# Shaping a nanobody against a PilT protein domain protein

An arginine, set beside a tyrosine near the end of a helix, is the landmark of this site on our target, a PilT protein domain protein. Around it lie hydrophobic helical surfaces and an acidic loop. Every structure and binding outcome here is a computed prediction, with no assay behind it.

The target: MESYVFDTYAVLGYFLDEPSAETIAGILELAKNNQIRLYMSWINVGEVYYIIQRRYDRKIAIELVENIKAWPIELIKVSHEQVIVAGDIKAKYPMSLGDSYVAALTIQVRGVLLTADKEFQQLENRIIKIKWLRKHR

The starting nanobody: QVQLVESGGGLVQPGGSLRLSCAASRSLENYTGMGWYRQAPGKERESVASHFNRNFIIYADSVKGRFTISRDNAKNTVYLQMNSLKPEDTAVYYCTTYDYRRNSFSWGQGTQVTVSS

In silico complex, binder last:
Amino acid sequence: MESYVFDTYAVLGYFLDEPSAETIAGILELAKNNQIRLYMSWINVGEVYYIIQRRYDRKIAIELVENIKAWPIELIKVSHEQVIVAGDIKAKYPMSLGDSYVAALTIQVRGVLLTADKEFQQLENRIIKIKWLRKHR
Amino acid sequence: QVQLVESGGGLVQPGGSLRLSCAASRSLENYTGMGWYRQAPGKERESVASHFNRNFIIYADSVKGRFTISRDNAKNTVYLQMNSLKPEDTAVYYCTTYDYRRNSFSWGQGTQVTVSS
């Protein structure tokens, strides 16, 4: 059973009906049917929360977070092990700390990262597997 | 950018109903977060109802169960059905949407709703 990791953009794409939304809906359906395992870090949930709060308001952001909590997805708290792995990645690769935590989770669950963020390209086939999502062309 | 034109506002007695319409000048396929905001005199603009997709529709607590947002993509139109209207619903109602490609909001000019006996 294959494991996938959502980043912030996968979730925003689904809720805001971006070009990747159908792909994300399909992945959620596979997870609902126990055909895959799906993970997301609470750090990325926090990022979705502040982006939506800033764009719209706090009430909408809270309701979006409650919607995510009902998904067939495991929401992972940051562990001490993740902190060290993320730090090692951050020290070696020029990327944001938040993205380093996404990579750390992807390694931990031996999963495939679902992203459109090209910052992760430097990690592909070195330390993580990536399934690239489409943005608008 | 899309232009948004609201209509359907007016004067209504408490307990009455109104249906607001928001016509878009072009297809909404590249827009998201169709919503209604309102602003009463001396107050900040507040969200009333937001339609992100059929599975994610948000209402202000003060209008839950009384107001319904809906979307007709064929007509490029968003509606707000307002039932059981109260004096505190009196405000200018604005339609808005977010252009994901331009990272900007489009706003209509607003339509006045007045609930008074």
């Amino acid at each position: 059973m294959e494991s996938y990791v959502f980043d912030t953009y996968a979730v925003l794409g689904y809720f805001l009906d971006e070009p990747s939304a159908e792909t994300i809906a399909g992945i959620l359906e596979l997870a609902k049917n126990n055909q895959i395992r799906l993970y997301m870090s609470w750090i990325n949930v926090g990022e979705v929360y502040y982006i939506i709060q800033r764009r719209y308001d706090r009430k909408i952001a809270i309701e979006l977070v409650e919607n995510i909590k009902a998904w067939p997805i495991e929401l992972i708290k940051v562990s001490h092990e993740q902190v060290i792995v993320a730090g090692d990645i951050k020290a070696k690769y020029p990327m944001s700390l938040g993205d380093s935590y996404v990579a750390a989770l992807t390694i931990q669950v031996r999963g495939v990262l679902l992203t459109a963020d090209k910052e992760f390209q430097q990690l592909e086939n070195r330390i993580i597997k990536i399934k690239w999502l489409r943005k608008h062309r | 950018q899309v232009q948004l034109v609201e209509s359907g506002g007016g004067l209504v007695q408490p307990g009455g109903s109104l249906r607001l319409s928001c016509a878009a000048s072009r297809s909404l396929e590249n827009y998201t977060g169709m919503g209604w905001y309102r602003q009463a005199p001396g107050k900040e603009r507040e969200s009333v109802a937001s339609h992100f997709n059929r599975n994610f529709i948000i209402y202000a607590d003060s209008v839950k169960g009384r107001f319904t947002i809906s979307r007709d993509n064929a007509k490029n139109t968003v509606y707000l059905q307002m039932n059981s209207l109260k004096p505190e619903d009196t405000a200018v109602y604005y339609c808005t949407t977010y252009d994901y490609r331009r990272n900007s909001f489009s706003w209509g000019q607003g339509t006045q709703v007045t609930v008074s006996s």

Numbering runs sequentially along each chain, without an antibody scheme. Substitutions are always in the nanobody, and each design is built on and compared with the best so far, the template.

## Design 1: CDR3

We take Tyr98 to Arg and Phe105 to Leu. Both rings rest on target Arg55, and Phe105 also meets target Tyr56. Predicted binding deteriorates versus the template. Arg98 hydrogen-bonds to both target residues, but Leu105 makes no lasting contact. Lost aromatic packing could be responsible, as could placing one arginine beside another.

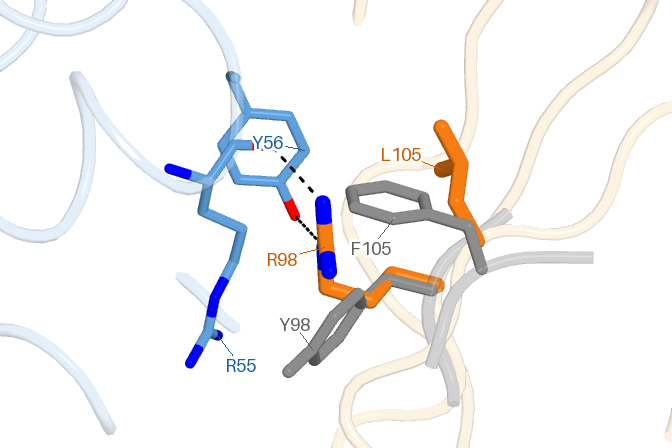
Tyr98 to Arg and Phe105 to Leu by target Arg55 and Tyr56, with old side chains gray, new ones orange and target residues blue. In every panel, a dashed line is a polar contact in that particular model; only those that persist from model to model count as bonds in the text.

## Design 2: CDR2

Next come Asn53 to Ile and Ile58 to His. Asn53 hydrogen-bonds to the backbone of target Phe15, while Ile58 lies against target Ile60 and Glu63. Against the template, this pair is predicted to lose heavily on binding. No reliable pose emerges. Isoleucine cannot supply that hydrogen bond, and histidine may be too polar for the neighboring patch.

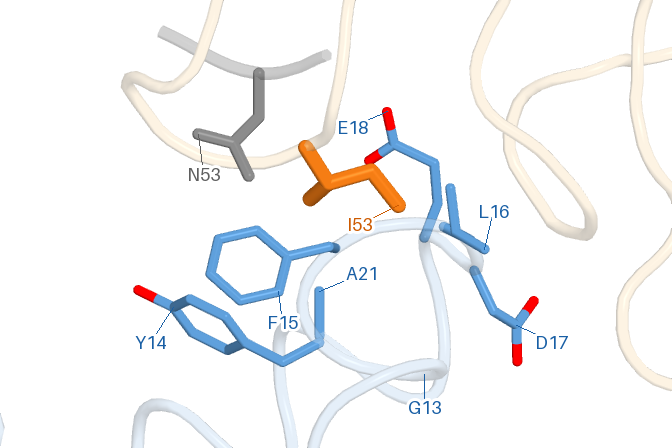
Asn53 to Ile beside the target stretch from Gly13 to Glu18.

## Design 3: across the CDRs

This design combines Thr32 to Phe, Asn53 to Lys, Ile58 to Lys and Tyr98 to Trp. The original residues touch target Leu16, Phe15, Ile60 and Arg55, respectively. Predicted affinity trails the template's by far. The complex has no dependable pose, so we cannot separate the effects of added bulk and added charge.

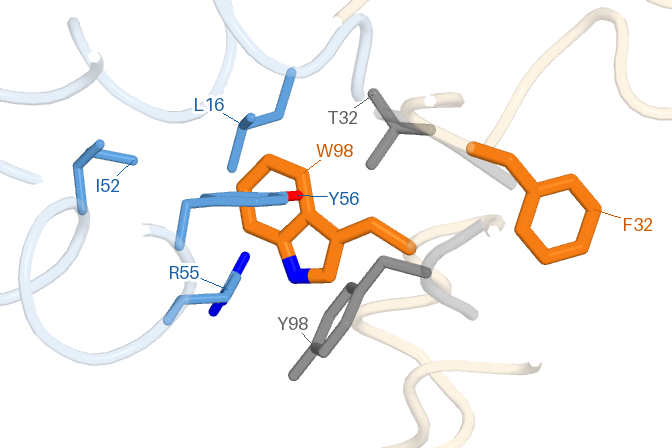
Tyr98 to Trp and Thr32 to Phe, overlaid on the template's pose near target Leu16, Arg55 and Tyr56.

## Design 4: CDR2

Here we have Phe56 to His and Tyr59 to His. Phe56 sits against target Phe15, Glu63 and Leu64, while Tyr59 only grazes target Lys59. The predicted effect is that binding gets weaker. The pose moves, His59 is out of contact, and His56 hydrogen-bonds to target Tyr14 and Asn67. It keeps target Phe15 but leaves Leu64, suggesting that polar contacts poorly replace hydrophobic packing here.

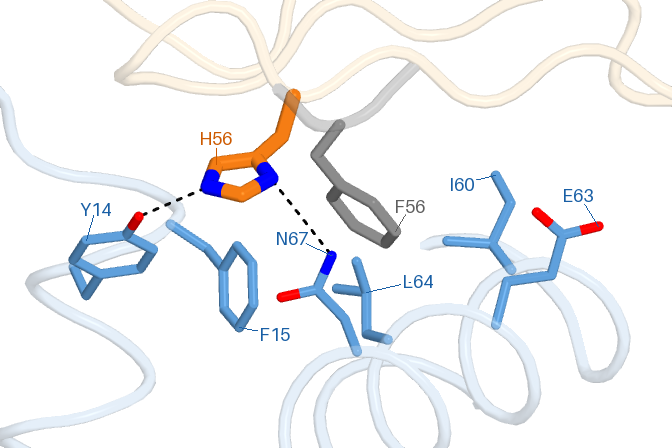
Phe56 to His among target Tyr14, Phe15, Leu64 and Asn67.

## Design 5: CDR2 and CDR3

We make Ile58 to Leu and Arg101 to Lys. Ile58 covers target Ile60 and Glu63, and Arg101 has no steady partner. According to the prediction, the nanobody becomes worse at holding the target. Leu58 keeps the same neighbors and Lys101 stays free, so the contacts do not explain the loss.

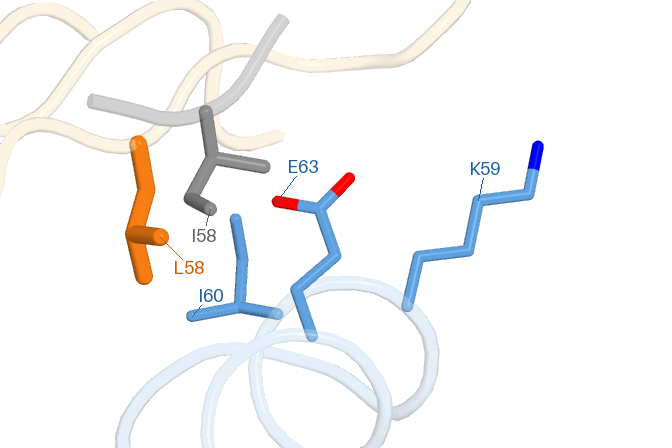
Ile58 to Leu beside target Lys59, Ile60 and Glu63.

## Design 6: CDR2 and CDR3

The substitutions are Phe52 to Trp and Tyr100 to Leu. Phe52 nestles among target Leu16, Tyr56 and Ile60, and Tyr100 hydrogen-bonds to target Glu18. Predicted binding deteriorates sharply, leaving no trustworthy pose. Tryptophan may overfill the hydrophobic space, though losing the ring at 100 could matter as much.

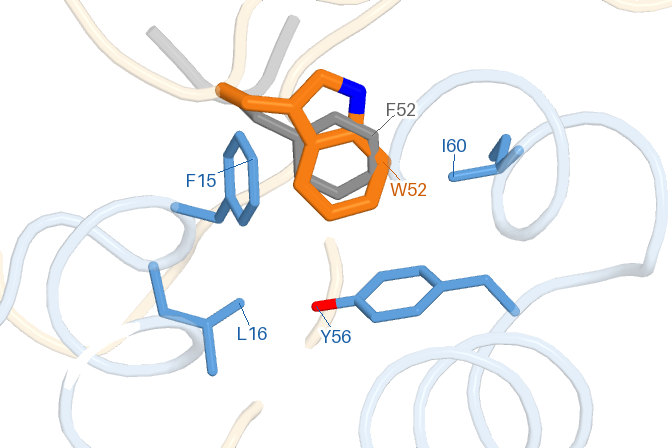
Phe52 to Trp amid target Phe15, Leu16, Tyr56 and Ile60.

## Design 7: CDR3

Now we take Arg101 to Trp and Asn103 to Asp, where neither original residue has a steady target contact. Against the template, the pair is expected to win on binding, and it becomes the new template. Trp101 hydrogen-bonds to target Asp17 and lies against target Lys135 and His136, while Asp103 forms a salt bridge with target Arg55. Putting idle positions to work, with a broad ring and a complementary charge, plausibly explains the gain.

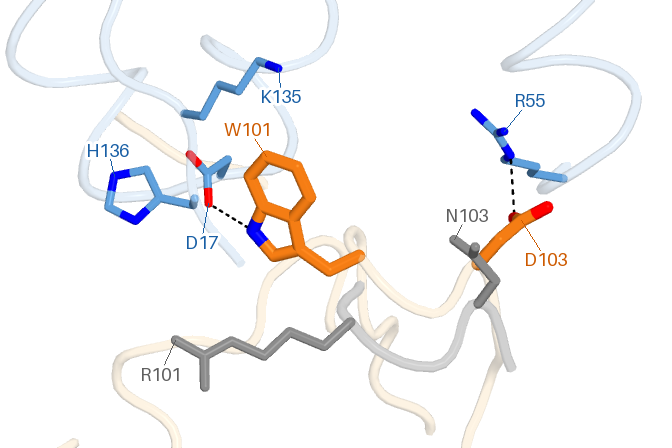
Arg101 to Trp and Asn103 to Asp with target Asp17, Arg55, Lys135 and His136.

## Design 8: CDR2 and CDR3

We try Asn53 to Val and Asp103 to Gln. Asn53 now hydrogen-bonds to the backbone of target Tyr14, Phe15 and Asp17, and Asp103 pairs with target Arg55. Predicted affinity falls far below the template's. Val53 packs along the same stretch but keeps only its main-chain hydrogen bond, and Gln103 merely brushes the arginine. Losing polar contacts at both places probably outweighs the added packing.

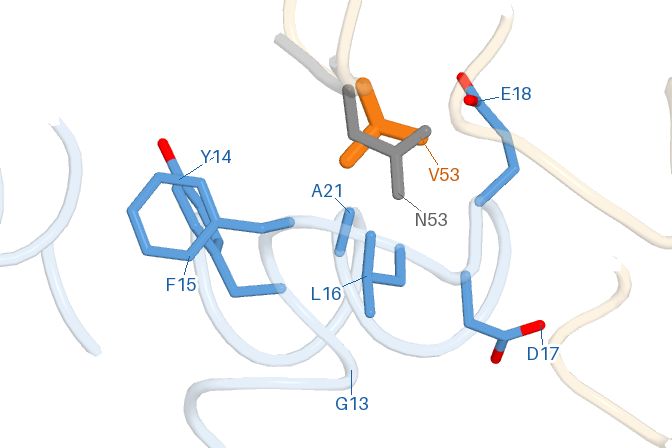
Asn53 to Val against target Tyr14, Phe15, Asp17 and Ala21.

## Design 9: CDR2 and CDR3

This design carries Ile58 to Val, Tyr98 to Arg, Trp101 to Tyr and Asp103 to Asn. Ile58 contacts target Ile60 and Glu63, Trp101 contacts target Asp17, and Tyr98 and Asp103 both engage target Arg55. Modelled binding gets neither stronger nor weaker, and the template stays.

In a shifted pose, Val58 adds target Lys59, Tyr101 reaches target Arg137, and Arg98 bonds to the backbone of target Arg55 despite their like charges. The salt bridge from 103 is gone, so it appears replaceable when other contacts compensate.

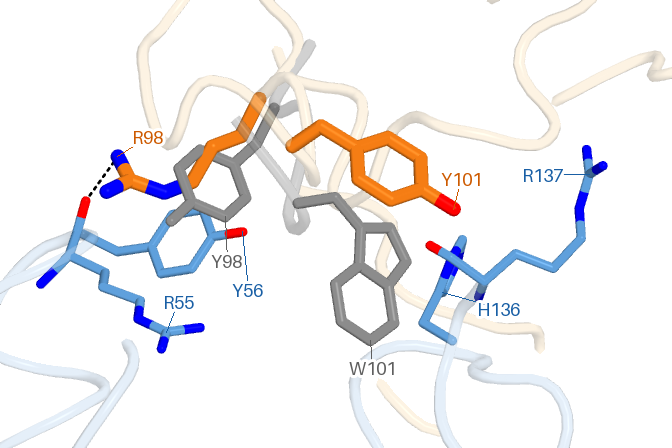
Trp101 to Tyr and Tyr98 to Arg near target Arg55, Tyr56 and Arg137, with the old binder overlaid on the new pose.

## Design 10: CDR2

We pair Asn55 to Gly with Ile58 to Val. Asn55 has no regular partner, and Ile58 rests on target Ile60 and Glu63. According to the prediction, the nanobody holds the target better, and both substitutions enter the template. Val58 again adds target Lys59, while Gly55 stays out of contact. The smaller branched side chain may fit the helix better, or glycine may ease the loop's turn.

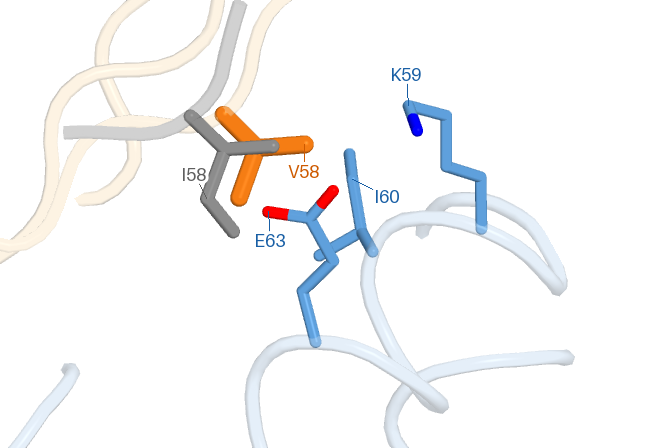
Ile58 to Val against target Lys59, Ile60 and Glu63.

## Design 11: CDR2 and CDR3

Here the substitutions are Asn53 to Lys, Tyr98 to Met, Tyr100 to Phe and Arg102 to Gly. Asn53 bonds to the backbone of target Tyr14 and Phe15, and Tyr98 touches target Leu16, Arg55 and Tyr56. Tyr100 lies on target Leu12, Leu16 and Asp17, while Arg102 is unengaged. Predicted binding improves over the template, and all four are carried forward.

The nanobody reseats itself. Phe100 packs among target Leu16, Ile51, Arg55 and Tyr56, a setting that plausibly favors a ring without a hydroxyl. The backbones of Met98, Phe100 and Gly102 hydrogen-bond to target Arg55 or Tyr56. Lys53, also present in design 3, now rests on target Asp17, and the unchanged Arg54 gains salt bridges to target Asp17 and Glu22. No single substitution can claim the credit.

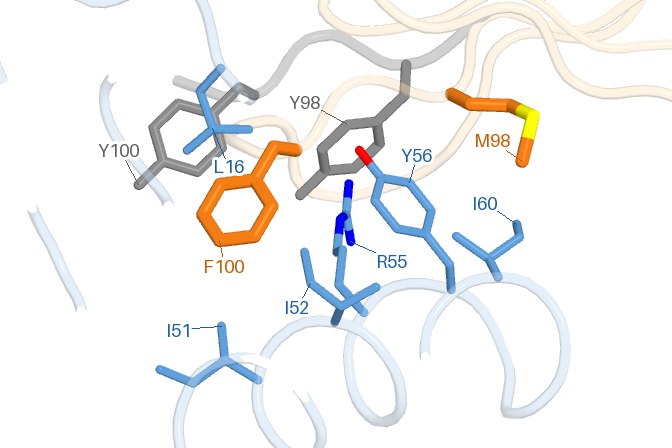
Tyr100 to Phe and Tyr98 to Met near target Leu16, Ile51, Arg55 and Tyr56, with the old binder overlaid on the new pose.

## Design 12: CDR2 and CDR3

We take Phe56 to Val and Met98 to Val. Phe56 spans target Phe15, Ile60, Glu63 and Leu64, and Met98 lies on target Tyr56. Against the template, this design is predicted to lose badly on binding, with no credible pose. Valine is hydrophobic but perhaps too short to cover these surfaces.

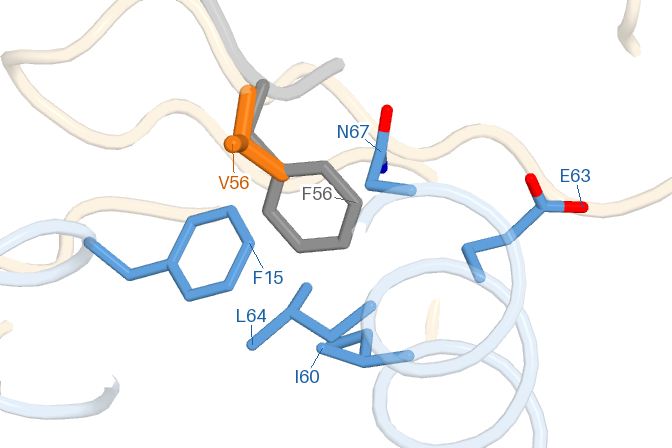
Phe56 to Val facing target Phe15, Ile60, Glu63 and Leu64.

## Design 13: CDR2 and CDR3

Next are Arg54 to Asn, Trp101 to Tyr, Asp103 to Asn and Ser104 to Thr. Arg54 pairs with target Asp17 and Glu22, and Trp101 now touches target Leu16, Glu18 and Arg137. Asp103 and Ser104 only skim target Arg55. Predicted affinity trails the template's by a wide margin, and the pose is unresolved. Suspicion falls on the lost charge at 54, since design 9 tolerates Tyr101 and Asn103, albeit in another pose.

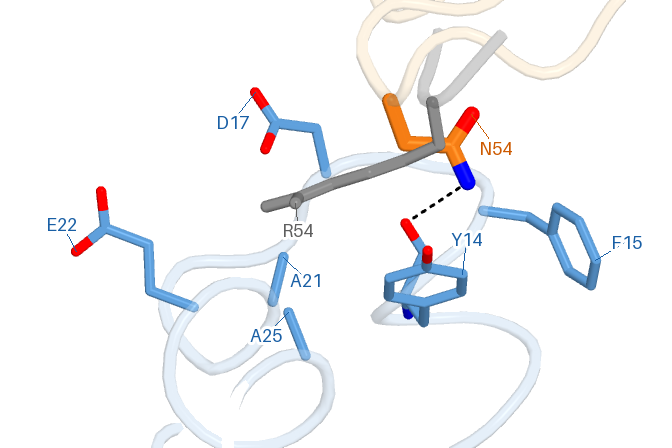
Arg54 to Asn near target Tyr14, Asp17 and Glu22.

## Design 14: CDR1

We make Leu28 to Ile and Thr32 to Ser. Leu28 has no stable target contact, and Thr32 leans on target Leu16. The computed effect on binding is about nil, so the template stands. Ile28 remains free and Ser32 barely reaches the leucine, suggesting that threonine's methyl contributes little.

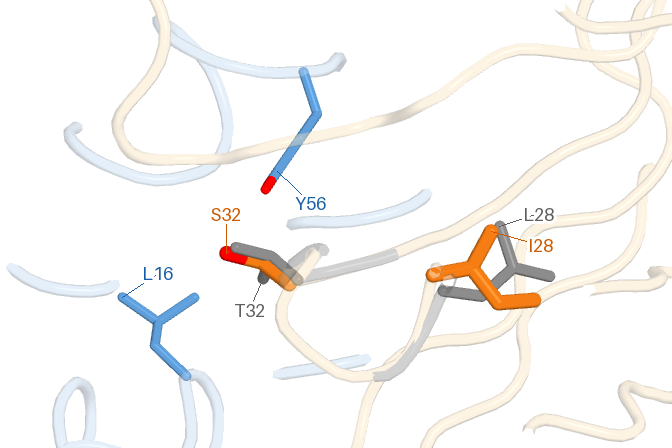
Thr32 to Ser and Leu28 to Ile, with target Leu16 and Tyr56.

## Design 15: CDR1

The pair here is Asn30 to Asp and Tyr31 to Phe, replacing residues with no persistent target contact. According to the prediction, the nanobody is no better or worse at holding the target, and we keep the template. Neither new side chain finds a partner, which probably explains the indifference.

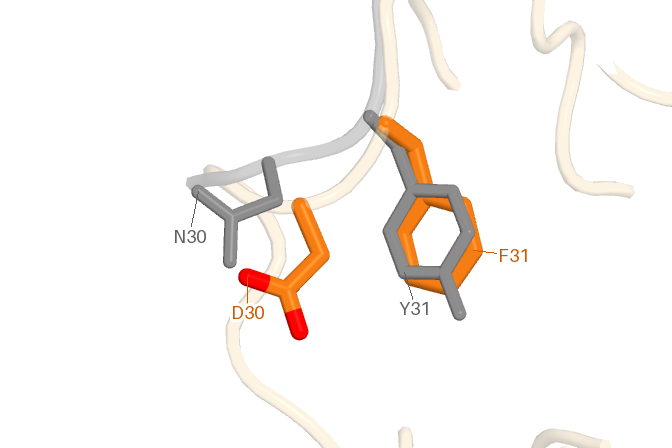
Asn30 to Asp and Tyr31 to Phe, with no target residue close enough to draw.

## Design 16: CDR2 and CDR3

We combine Phe56 to Tyr, Phe100 to Met, Gly102 to Gln and Asp103 to Ser. Phe56 covers the patch around target Phe15, Phe100 sits between target Leu16 and Tyr56, Gly102 bonds to target Arg55, and Asp103 hardly touches it. Predicted binding deteriorates steeply, and no pose is convincing. A hydroxyl in a hydrophobic patch, a missing ring and a crowded glycine position are all possible causes.

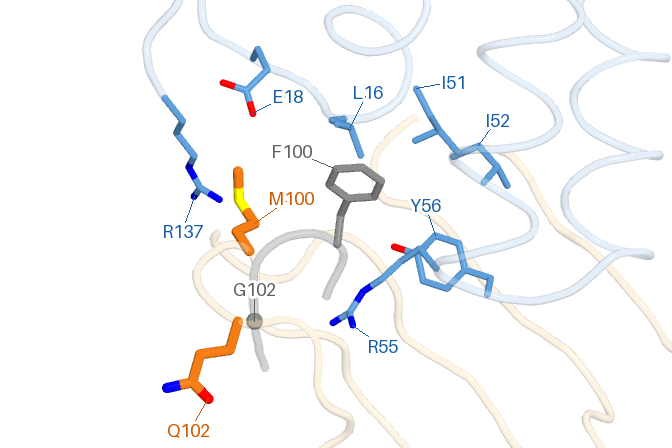
Phe100 to Met and Gly102 to Gln, overlaid on the template's pose near target Leu16, Ile51, Arg55 and Tyr56.

## Design 17: across the CDRs

This design has Glu29 to Leu, Arg54 to Glu, Gly102 to Glu and Ser104 to Thr. Glu29 is free, Arg54 bridges to target Asp17 and Glu22, Gly102 bonds to target Arg55, and Ser104 grazes it. Against the template, it is expected to lose heavily on binding. The pose changes, with Glu102 finding target Lys135, Leu29 brushing target Glu18, and Glu54 and Thr104 out of contact. Repulsion between Glu54 and the target's acidic patch is a reasonable suspect.

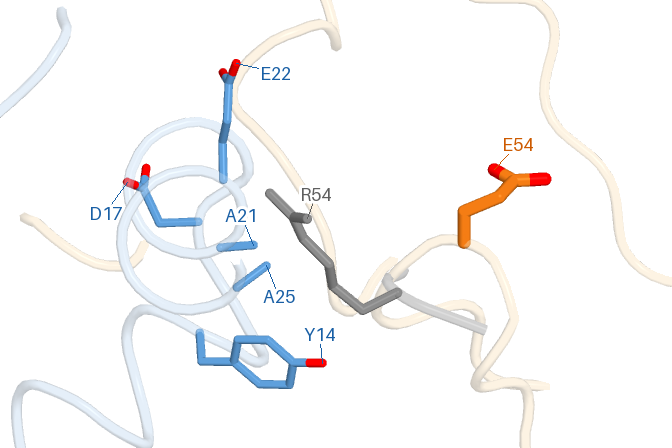
Arg54 to Glu near target Tyr14, Asp17 and Glu22.

## Design 18: CDR2

We take Ser50 to Asp and Phe56 to Ala. Ser50 just reaches target Ile60, while Phe56 packs on it and on target Phe15, Glu63 and Leu64. Predicted affinity lies far below the template's, with no reliable pose. Alanine presumably leaves the hydrophobic patch uncovered, and Asp50 may put a charge at its edge.

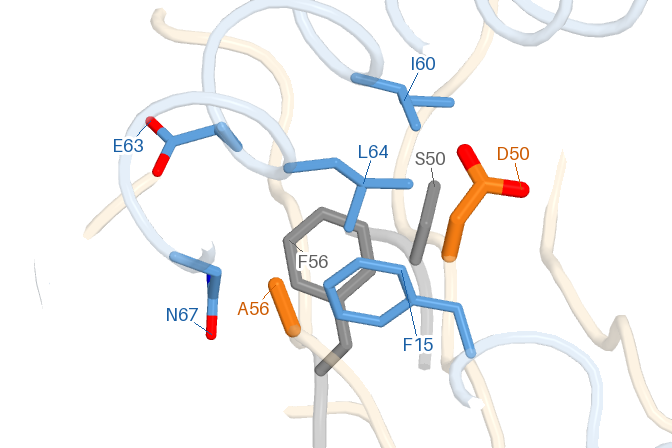
Phe56 to Ala and Ser50 to Asp near target Phe15, Ile60, Glu63 and Leu64.

## What this target wants

The best overall is design 11, which also carries the substitutions of designs 7 and 10. Its interface is confidently modelled, and it is predicted to bind far better than the start.

Its sequence: QVQLVESGGGLVQPGGSLRLSCAASRSLENYTGMGWYRQAPGKERESVASHFKRGFIVYADSVKGRFTISRDNAKNTVYLQMNSLKPEDTAVYYCTTMDFWGDSFSWGQGTQVTVSS

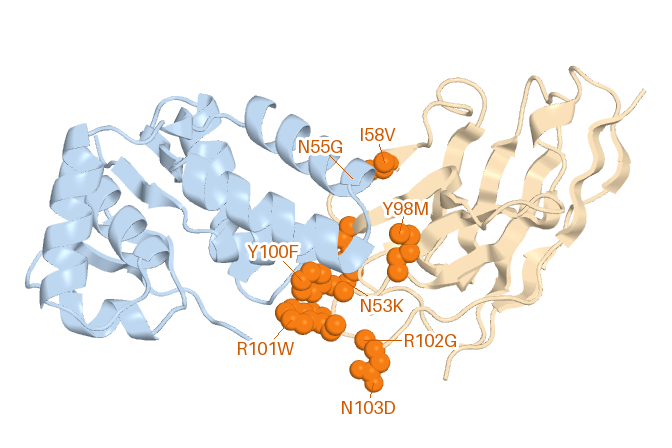
The final complex, with the target pale blue, the binder pale orange and side chains that differ from the start as orange spheres.

The predictions favor a hydrophobic core of nanobody Phe52, Phe56 and Phe100 over target Phe15, Leu16, Ile51, Tyr56, Ile60 and Leu64, with a compact Val58 alongside. Phe56 has the most support, since every design replacing it fares worse, although each carries other substitutions too.

Around that core they favor complementary charge, with nanobody Arg54 and Lys53 toward the acidic patch at target Asp17 and Glu22, and framework Asp61 toward target Lys59. In CDR3 they favor a broad ring at 101 and a loop, with Met98 and Gly102, whose backbone can hydrogen-bond to target Arg55 and Tyr56. CDR1 appears to tolerate conservative changes.

They argue against shrinking the core rings or making them polar, enlarging Phe52, putting a branched hydrophobe at 53, and neutralizing or reversing the charge at 54, all inferences from substitutions made in combination.